User: The target is an Arm DNA-binding domain-containing protein from Flavobacteriales, possibly one domain of a longer chain. The binder is a nanobody. Both are numbered sequentially along the chains given here.
Target: MQTSKTFSIHFWLSAAKKKDDIAPLYARITVNGKRAEISLKRYLSVTYWDPIAKRAKPRTPNATALNAYLDQVYADLLECQKQLLSEFKLVTA
Starting binder: EVQLVESGGGVVQPGGSLRLSCVASRIDVSRHIMAWYRQTPGNQRDWLATILRFGQTIYADSVKGRFTVSRDNAKNTVYLQMNSLRPEDTALYYCRDITRGYWGQGTLVTVSS

The predicted pose of the binder on its target:
């Protein structure tokens, strides 16, 4: 049985940086309490974003393509999980 | 099989800039997660930056804002742009294919007056 370290990925739309209802999209990675944030260089109306599902609402413009992109980013970050956990040495078991 | 060849290292003064290159063979860098590391004598290799398959980048705090990882898929090459270099950046710099676990041979960067 392997003791799990904390590792989470969340997509979020930064309403604080909103301009004309459009806000930038980020990924937040947390590894044993340490955060890293990645700009996805994607922008979306705040009314098109589902903050609970953390995805674009299904019947909004380009939602299918954006959500596929988010799924791919999520999969890549999961692939890095072992590497990220092992390389944050300042976070001990 | 897979070969990663780093280049672009050299001697530079503090505050200077260098761009490192990592040319890959037998992999497509756009389909792999690629990263840069560095190592000083007697120490473990330190992770610096990662570029994901779709171009998203992640940086260690020590280099964020100073270093930029990028790639050119047509040349099958990953870059590390290093700005505002400091003496503590002196190290052997490695490219790594995270997906397959392969390492390059390294390129030396020396930052001194």
């Amino acid at each position: 049985m392997q003791t799990s370290k904390t590792f989470s990925i969340h997509f979020w739309l930064s309403a604080a940086k909103k301009k004309d209802d459009i806000a930038p999209l980020y990924a937040r990675i947390t590894v044993n309490g340490k955060r890293a944030e990645i700009s996805l260089k994607r922008y979306l109306s705040v009314t098109y974003w589902d903050p609970i599902a953390k995805r674009a609402k299904p019947r909004t413009p380009n939602a299918t393509a954006l959500n596929a992109y988010l799924d791919q980013v999520y999969a890549d970050l999961l692939e890095c999980q072992k590497q990220l956990l092992s390389e944050f040495k300042l976070v001990t078991a | 099989e897979v070969q990663l060849v780093e280049s672009g290292g050299g001697v530079v003064q503090p505050g200077g800039s260098l761009r490192l290159s990592c040319v890959a063979s037998r992999i497509d860098v756009s389909r792999h997660i690629m990263a840069w590391y560095r190592q000083t004598p007697g120490n473990q290799r330190d992770w610096l930056a990662t570029i994901l398959r779709f171009g998203q980048t992640i940086y260690a705090d020590s280099v964020k804002g100073r270093f930029t990882v990028s790639r050119d898929n047509a040349k099958n090459t990953v870059y590390l742009q290093m700005n505002s270099l400091r003496p503590e950046d002196t190290a052997l710099y490695y490219c790594r294919d995270i997906t397959r676990g392969y390492w390059g041979q390294g390129t030396l960067v020396t930052v001194s007056s």
Which part of the target does the binder face?

Model: Mostly one face of a target helix, from Y69 to E87, plus I38 on a neighbouring strand. The helix offers acidic D76, E79 and E87 alongside Y69, Q72, L77, C80 and Q83. The binder's CDR2 covers the Y69 to D76 end and I38, its CDR1 residue I33 sits at the middle, and its CDR3 reaches Q83 and E87. All of this is computed, not measured: structures come from a prediction model, and each effect from comparing how that model rates the interfaces.

User: The first mutant combines I33M, F54V, I58E and T99L. In the parent, I33 packs against the target's D76, E79 and C80, F54 against Y69 and Q72, and I58 against I38, while T99 hydrogen-bonds to E79. If these edits were the only difference from the parent, would binding remain the same?

Model: No, it would be expected to decrease, and by a lot. The parent stays. The model gives no dependable placement for the mutant, so its new contacts can't be read. One plausible cost is E58, which sets a negative charge beside greasy I38, but four edits share the blame.

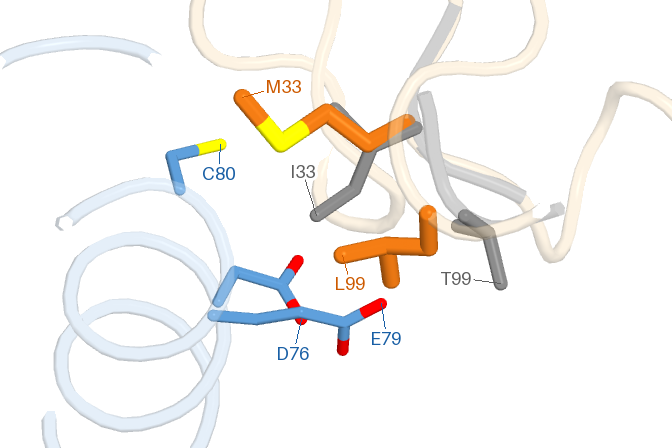
I33M and T99L near the target's D76, E79 and C80, with the mutant laid onto the earlier design's pose; old side chains are gray, new ones orange and target residues blue. The close-ups each come from a single predicted structure, whose polar contacts are dashed; the discussion ignores those that don't recur across predictions.

User: Next come I33Y, Q56F, T57K and I98N. Q56 packs on the target's I38 and hydrogen-bonds to Y69, T57 only grazes I38, and I98 lies against Q83. Could this set boost the avidity of the binder for the target?

Model: No, it is predicted to lower binding, so the parent is unchanged. Again the predicted pose is too uncertain to show what replaces the old contacts. K57 may be a burden, since it brings a charge close to greasy I38, though nothing here separates it from the other three edits.

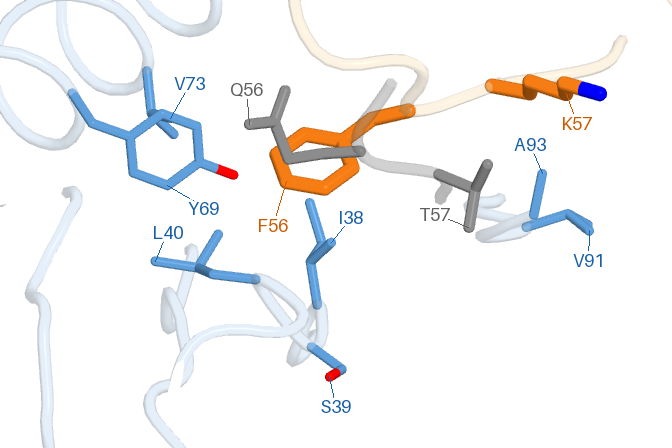
Q56F and T57K, with the target's I38, L40, Y69, V73 and V91 among the residues drawn.

User: A smaller mutant has F54M and I58Q. F54 covers the target's Y69 and Q72, and I58 rests on I38. Estimate whether the pair improves, impairs or maintains binding.

Model: It is predicted to impair binding, and the parent stands. The mutant's contacts can't be trusted in detail. Q58 is polar where I58 met a greasy neighbour, which may account for some of the loss; the share due to M54 is unknown.

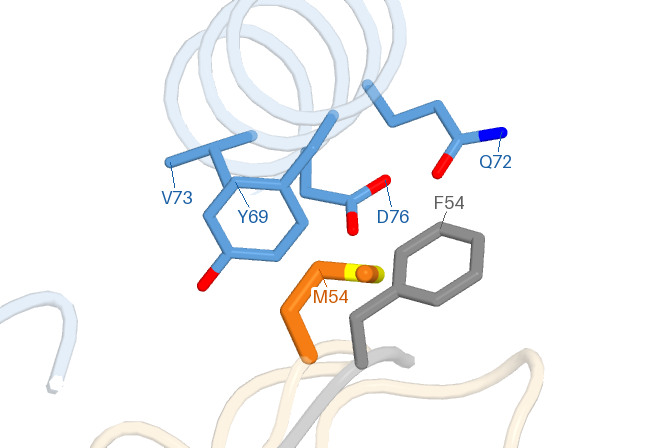
F54M beside the target's Y69, Q72, V73 and D76.

User: Now I33S, L52M, F54Y and T99I together. I33 touches the target's D76, E79 and C80, L52 packs on D76 and L77, F54 on Y69 and Q72, and T99 hydrogen-bonds to E79. Describe how this mutant binds the target compared with the parent.

Model: It is predicted to bind far more weakly than the parent, which is kept. No reliable set of new contacts emerges. S33 is much smaller and more polar than isoleucine, so it probably fills less of the space over the helix, but the other edits may matter as much.

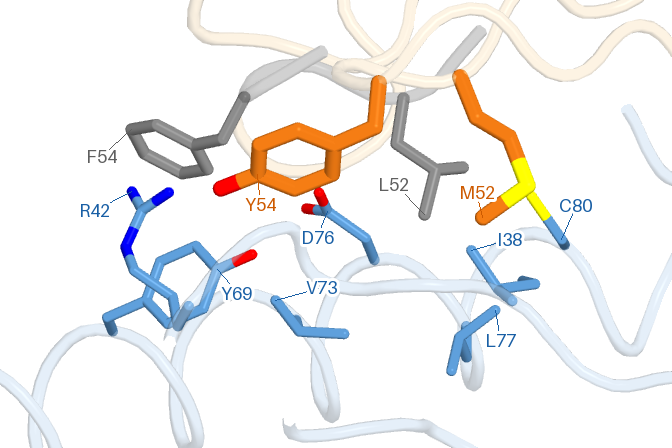
L52M and F54Y, with the target's Y69, V73, D76 and L77 among the residues drawn.

User: L52N comes alone. L52 packs on the target's D76 and L77. If L52N were the only difference from the parent, would binding remain the same?

Model: No, it would be expected to decrease, and the drop is large. The parent remains. The mutant's interface isn't resolved with any confidence, but this is a single edit, so the predicted loss belongs to it. Asparagine is polar and likely a poor partner for greasy L77.

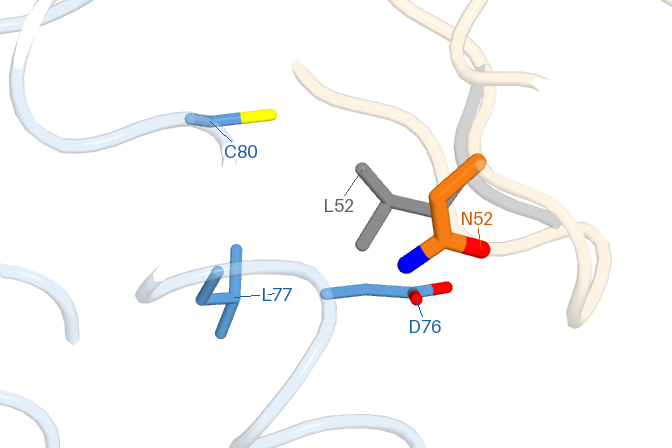
L52N near the target's D76, L77 and C80, with the mutant laid onto the earlier design's pose.

User: R53Q is also a single edit. R53's backbone hydrogen-bonds to the target's D76, and its side chain forms salt bridges with D76 and E79. Could R53Q boost the avidity of the binder for the target?

Model: No, it is expected to bind less well, and the parent carries on. Where Q53 ends up is unclear, yet glutamine has no charge, so it can't form those salt bridges. That is the likely reason for the predicted loss.

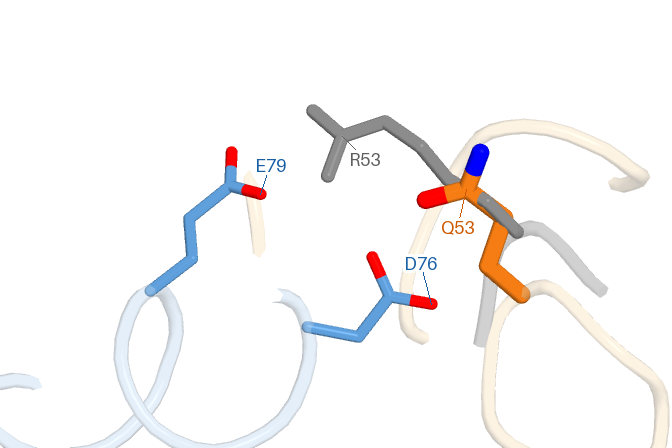
R53Q facing the target's D76 and E79.

User: The following mutant has I33M, F54H, Q56N and I98T. I33 sits on the target's D76, E79 and C80, F54 on Y69 and Q72, Q56 on I38 with a hydrogen bond to Y69, and I98 on Q83. Estimate whether it improves, impairs or maintains binding.

Model: It is predicted to impair binding; the parent is retained. The model doesn't settle on a trustworthy arrangement. N56 is shorter than glutamine and may reach its neighbours less well, but with four changes at once that is only a possibility.

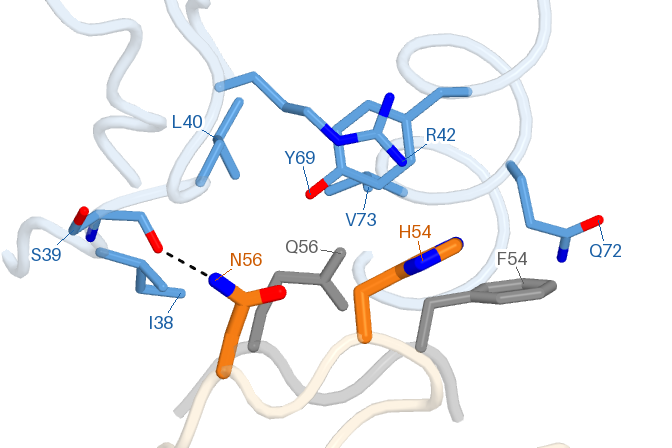
Q56N and F54H, with the target's I38, L40, Y69, Q72 and V73 among the residues drawn.

User: Two neighbours change next, F54P and Q56L. F54 covers the target's Y69 and Q72; Q56 touches I38 and hydrogen-bonds to Y69. Describe how this mutant binds the target compared with the parent.

Model: It is predicted to bind more tightly, so it becomes the new parent. P54 still packs on Y69 and Q72. L56 gives up the hydrogen bond but now meets I38, L40 and V73, a greasy group that likely suits a greasy side chain. The two edits aren't tested apart.

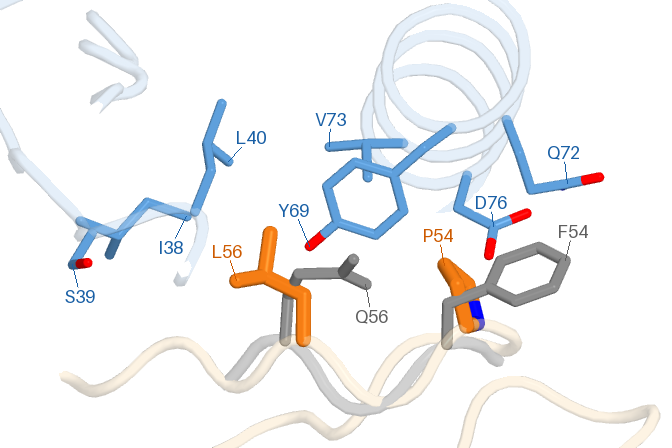
Q56L and F54P, with the target's I38, L40, Y69, Q72 and V73 among the residues drawn.

User: On that parent, take I33L, L52Y, R53K and L56F. I33 contacts the target's D76, E79 and C80, L52 contacts D76 and L77, R53 pairs with D76 and E79, and L56 sits among I38, L40 and V73. If these were the only differences, would binding remain the same?

Model: No, a large decrease is expected, and the parent is kept. The new contacts are not dependable. K53 keeps the positive charge, so charge alone doesn't explain the result. Y52 is bulkier and more polar than leucine and may fit poorly, but the edits can't be separated.

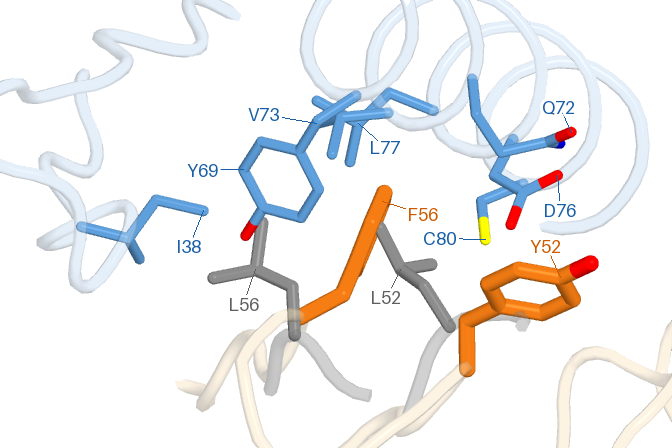
L56F and L52Y, with the target's I38, Y69, V73, D76 and L77 among the residues drawn and the mutant laid onto the earlier design's pose.

User: L56R is tried by itself, replacing the leucine that packs on the target's I38, L40 and V73. Could it boost the avidity of the binder for the target?

Model: No, binding is predicted to drop severely. The parent holds. The mutant's pose is uncertain, but the cause is this one edit: a charged arginine is probably unwelcome among three greasy residues.

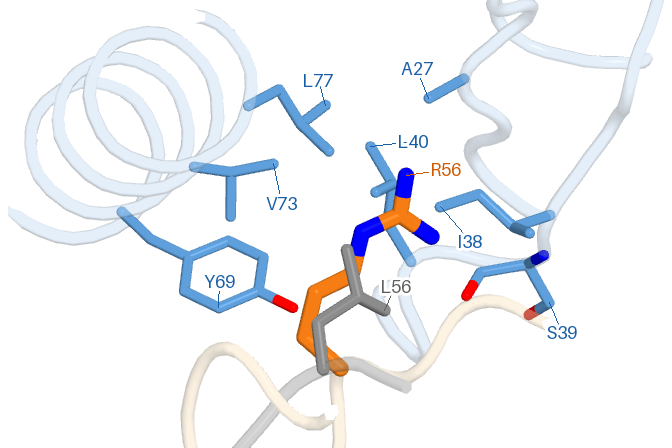
L56R, with the target's I38, L40, Y69 and V73 among the residues drawn and the mutant laid onto the earlier design's pose.

User: P54R and L56Q come as a pair. P54 packs on the target's Y69 and Q72, and L56 on I38, L40 and V73. Estimate whether they improve, impair or maintain binding.

Model: They are predicted to impair it, leaving the parent in place. Here the contacts are readable. R54 keeps Y69 but loses Q72, while Q56 packs on and hydrogen-bonds to Y69 and leaves I38, L40 and V73. Losing that greasy contact probably costs more than the hydrogen bond returns.

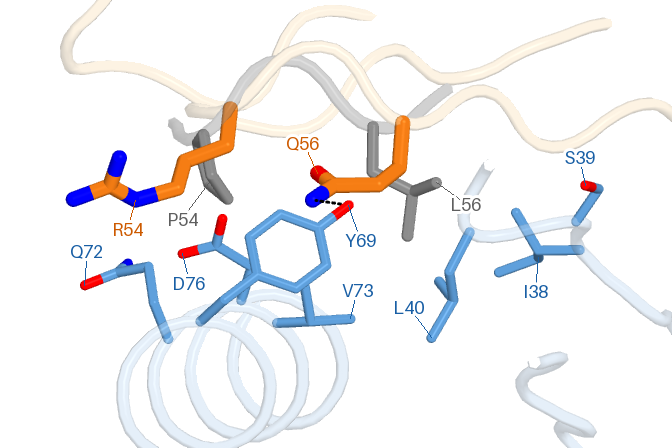
L56Q and P54R, with the target's I38, L40, Y69, Q72 and V73 among the residues drawn.

User: T99S is a single, small edit in CDR3. In the current parent, T99 makes only slight contact with the target's E79. Describe how the mutant binds the target compared with the parent.

Model: It is predicted to bind more tightly, and it becomes the parent. S99 makes the same slight contact with E79, so the contacts don't explain the gain.

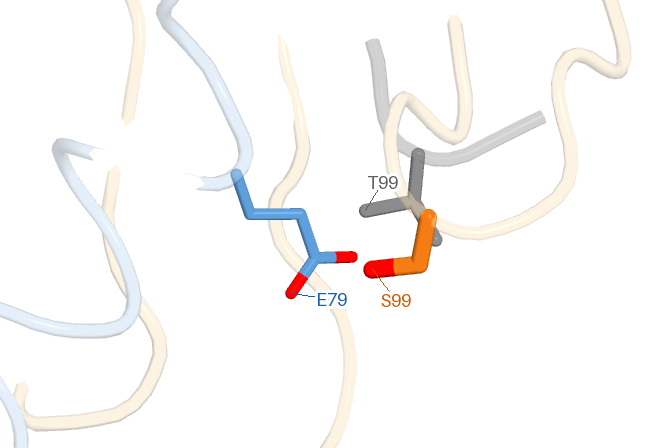
T99S beside the target's E79.

User: Now T50V, T57I, I98A and S99T. T50 grazes the target's C80, T57 grazes I38, I98 packs on Q83, and S99 lies at the edge of E79. If these were the only differences from the parent, would binding remain the same?

Model: No, it would be expected to decrease, so the parent stays. V50 brushes C80 and Q83, T99 still grazes E79, and I57 and A98 hold no steady contact with the target. S99T simply undoes the previous edit, which may be part of the predicted loss.

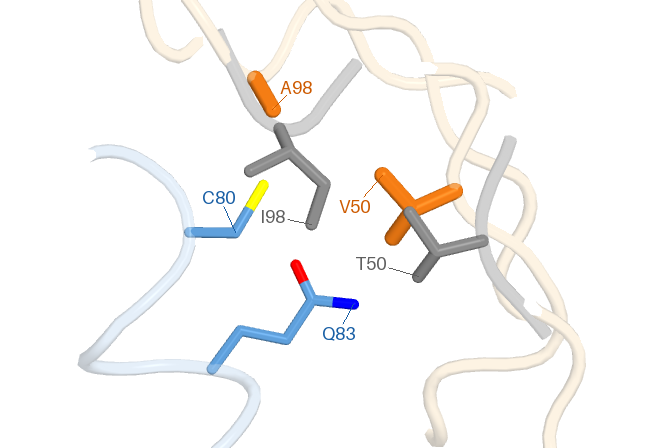
T50V and I98A near the target's C80 and Q83.

User: L56Y and Y59H follow. L56 packs on the target's I38, L40 and V73, and Y59 lightly touches T92 and A93. Could they boost the avidity of the binder for the target?

Model: No, they are expected to weaken binding by a wide margin, and the parent is unchanged. The new contacts are too uncertain to describe. Y56 carries a polar hydroxyl into a greasy setting, a possible reason, though H59 may contribute.

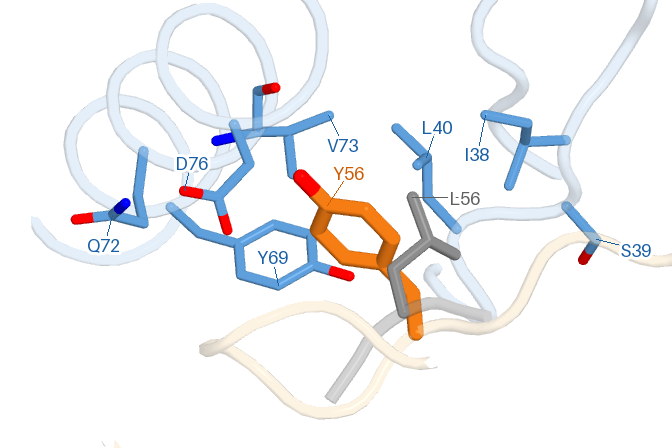
L56Y, with the target's I38, L40, Y69, Q72 and V73 among the residues drawn.

User: H32N alone alters a CDR1 residue with no steady contact with the target. Estimate whether it improves, impairs or maintains binding.

Model: It is predicted to maintain binding. N32 doesn't hold a steady contact either, which fits the level result. The parent keeps H32.

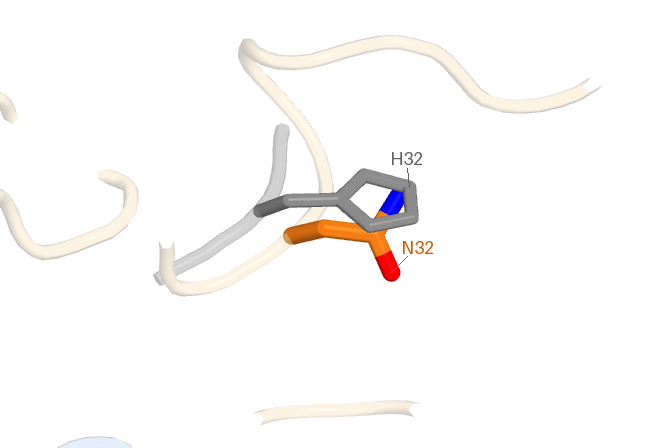
H32N, with no target residue close enough to be drawn.

User: H32N returns with L56F, Y59G and I98T. H32 touches nothing steadily, L56 packs on the target's I38, L40 and V73, Y59 grazes T92 and A93, and I98 packs on Q83. Describe how this mutant binds the target compared with the parent.

Model: It is predicted to bind more tightly, and all four edits carry forward. F56 keeps L56's contacts and adds A27 and I29, probably because the larger greasy ring reaches more of the greasy surface. G59 forms a backbone-to-backbone hydrogen bond with V91, while T98 loses Q83. L52 and P54 also gain V73, and I58 gains L77. H32N looked neutral alone; the other three can't be ranked.

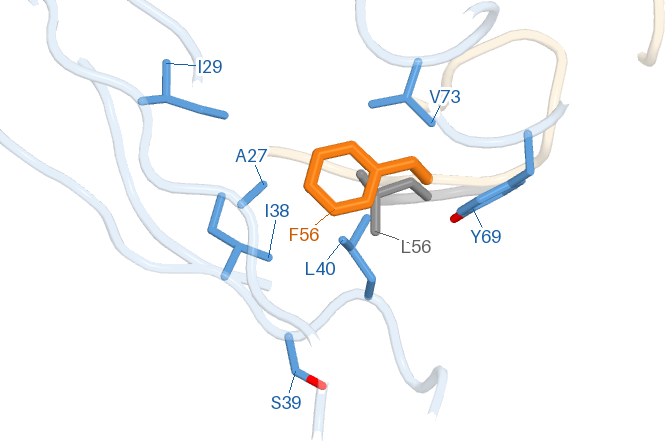
L56F, with the target's A27, I29, I38, L40 and V73 among the residues drawn.

User: On this parent, consider I33V, L52F, T57D and I58P. I33 packs on the target's D76, E79 and C80, L52 on V73, D76 and L77, and I58 on I38, L77 and L84; T57 grazes I38 and A93. If these were the only differences, would binding remain the same?

Model: No, a large decrease is expected, and the parent stays. The mutant's placement is unreliable. D57 would put a negative charge near greasy I38 and A93, one possible cost among four.

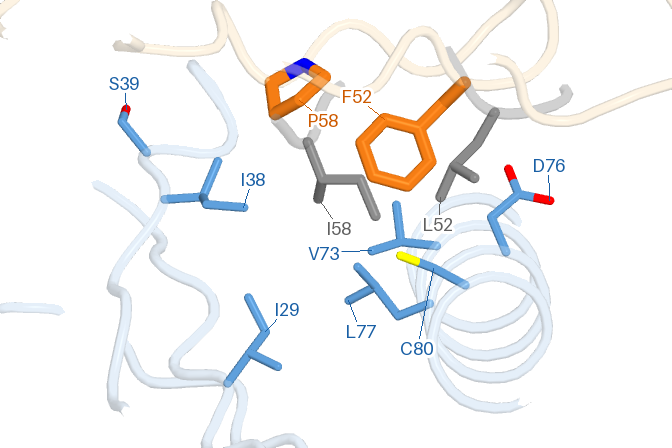
L52F and I58P, with the target's I38, V73, D76, L77 and C80 among the residues drawn.

User: Which design is best overall?

Model: The current parent, carrying H32N, F54P, Q56F, Y59G, I98T and T99S relative to the start. It is predicted to bind far more tightly than the starting binder, though whether it truly binds is unknown.
Final binder: EVQLVESGGGVVQPGGSLRLSCVASRIDVSRNIMAWYRQTPGNQRDWLATILRPGFTIGADSVKGRFTVSRDNAKNTVYLQMNSLRPEDTALYYCRDTSRGYWGQGTLVTVSS

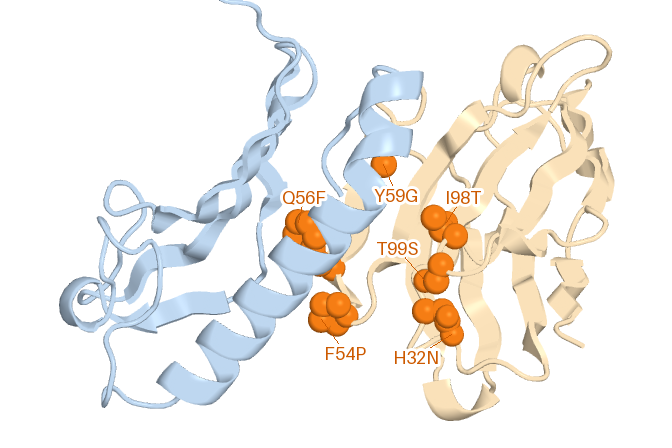
The whole final complex, with the target pale blue, the binder pale orange and the side chains that differ from the start shown as orange spheres.

User: What does this target want from a binder?

Model: The predictions favor a greasy CDR2 with one positive charge. Position 56 suits a greasy side chain against the target's I38, L40 and V73: leucine and then phenylalanine appear in the favored mutants, although phenylalanine also appears in failed groups. Arginine there is predicted to be costly by itself, and glutamine, asparagine and tyrosine fare poorly in company.

Position 53 wants arginine facing D76 and E79; neutral glutamine alone is predicted to weaken binding, and lysine falls within a failed group. Position 52 wants leucine: asparagine alone is predicted to be very costly, while methionine, tyrosine and phenylalanine fail only alongside other edits. Isoleucine is the safest choice at 33 and 58, since every replacement sits in a losing mutant, but none is tested alone. Proline at 54 keeps contact with Y69 and Q72, and glycine at 59 accompanies a backbone bond to V91; neither is isolated.

Serine at 99 is favored over threonine for no visible reason. Position 32 appears free to vary, and contact between position 98 and Q83 seems dispensable. Above all, the predictions favor keeping charged or strongly polar side chains away from the greasy patch around I38, and keeping the positive charge that faces D76 and E79.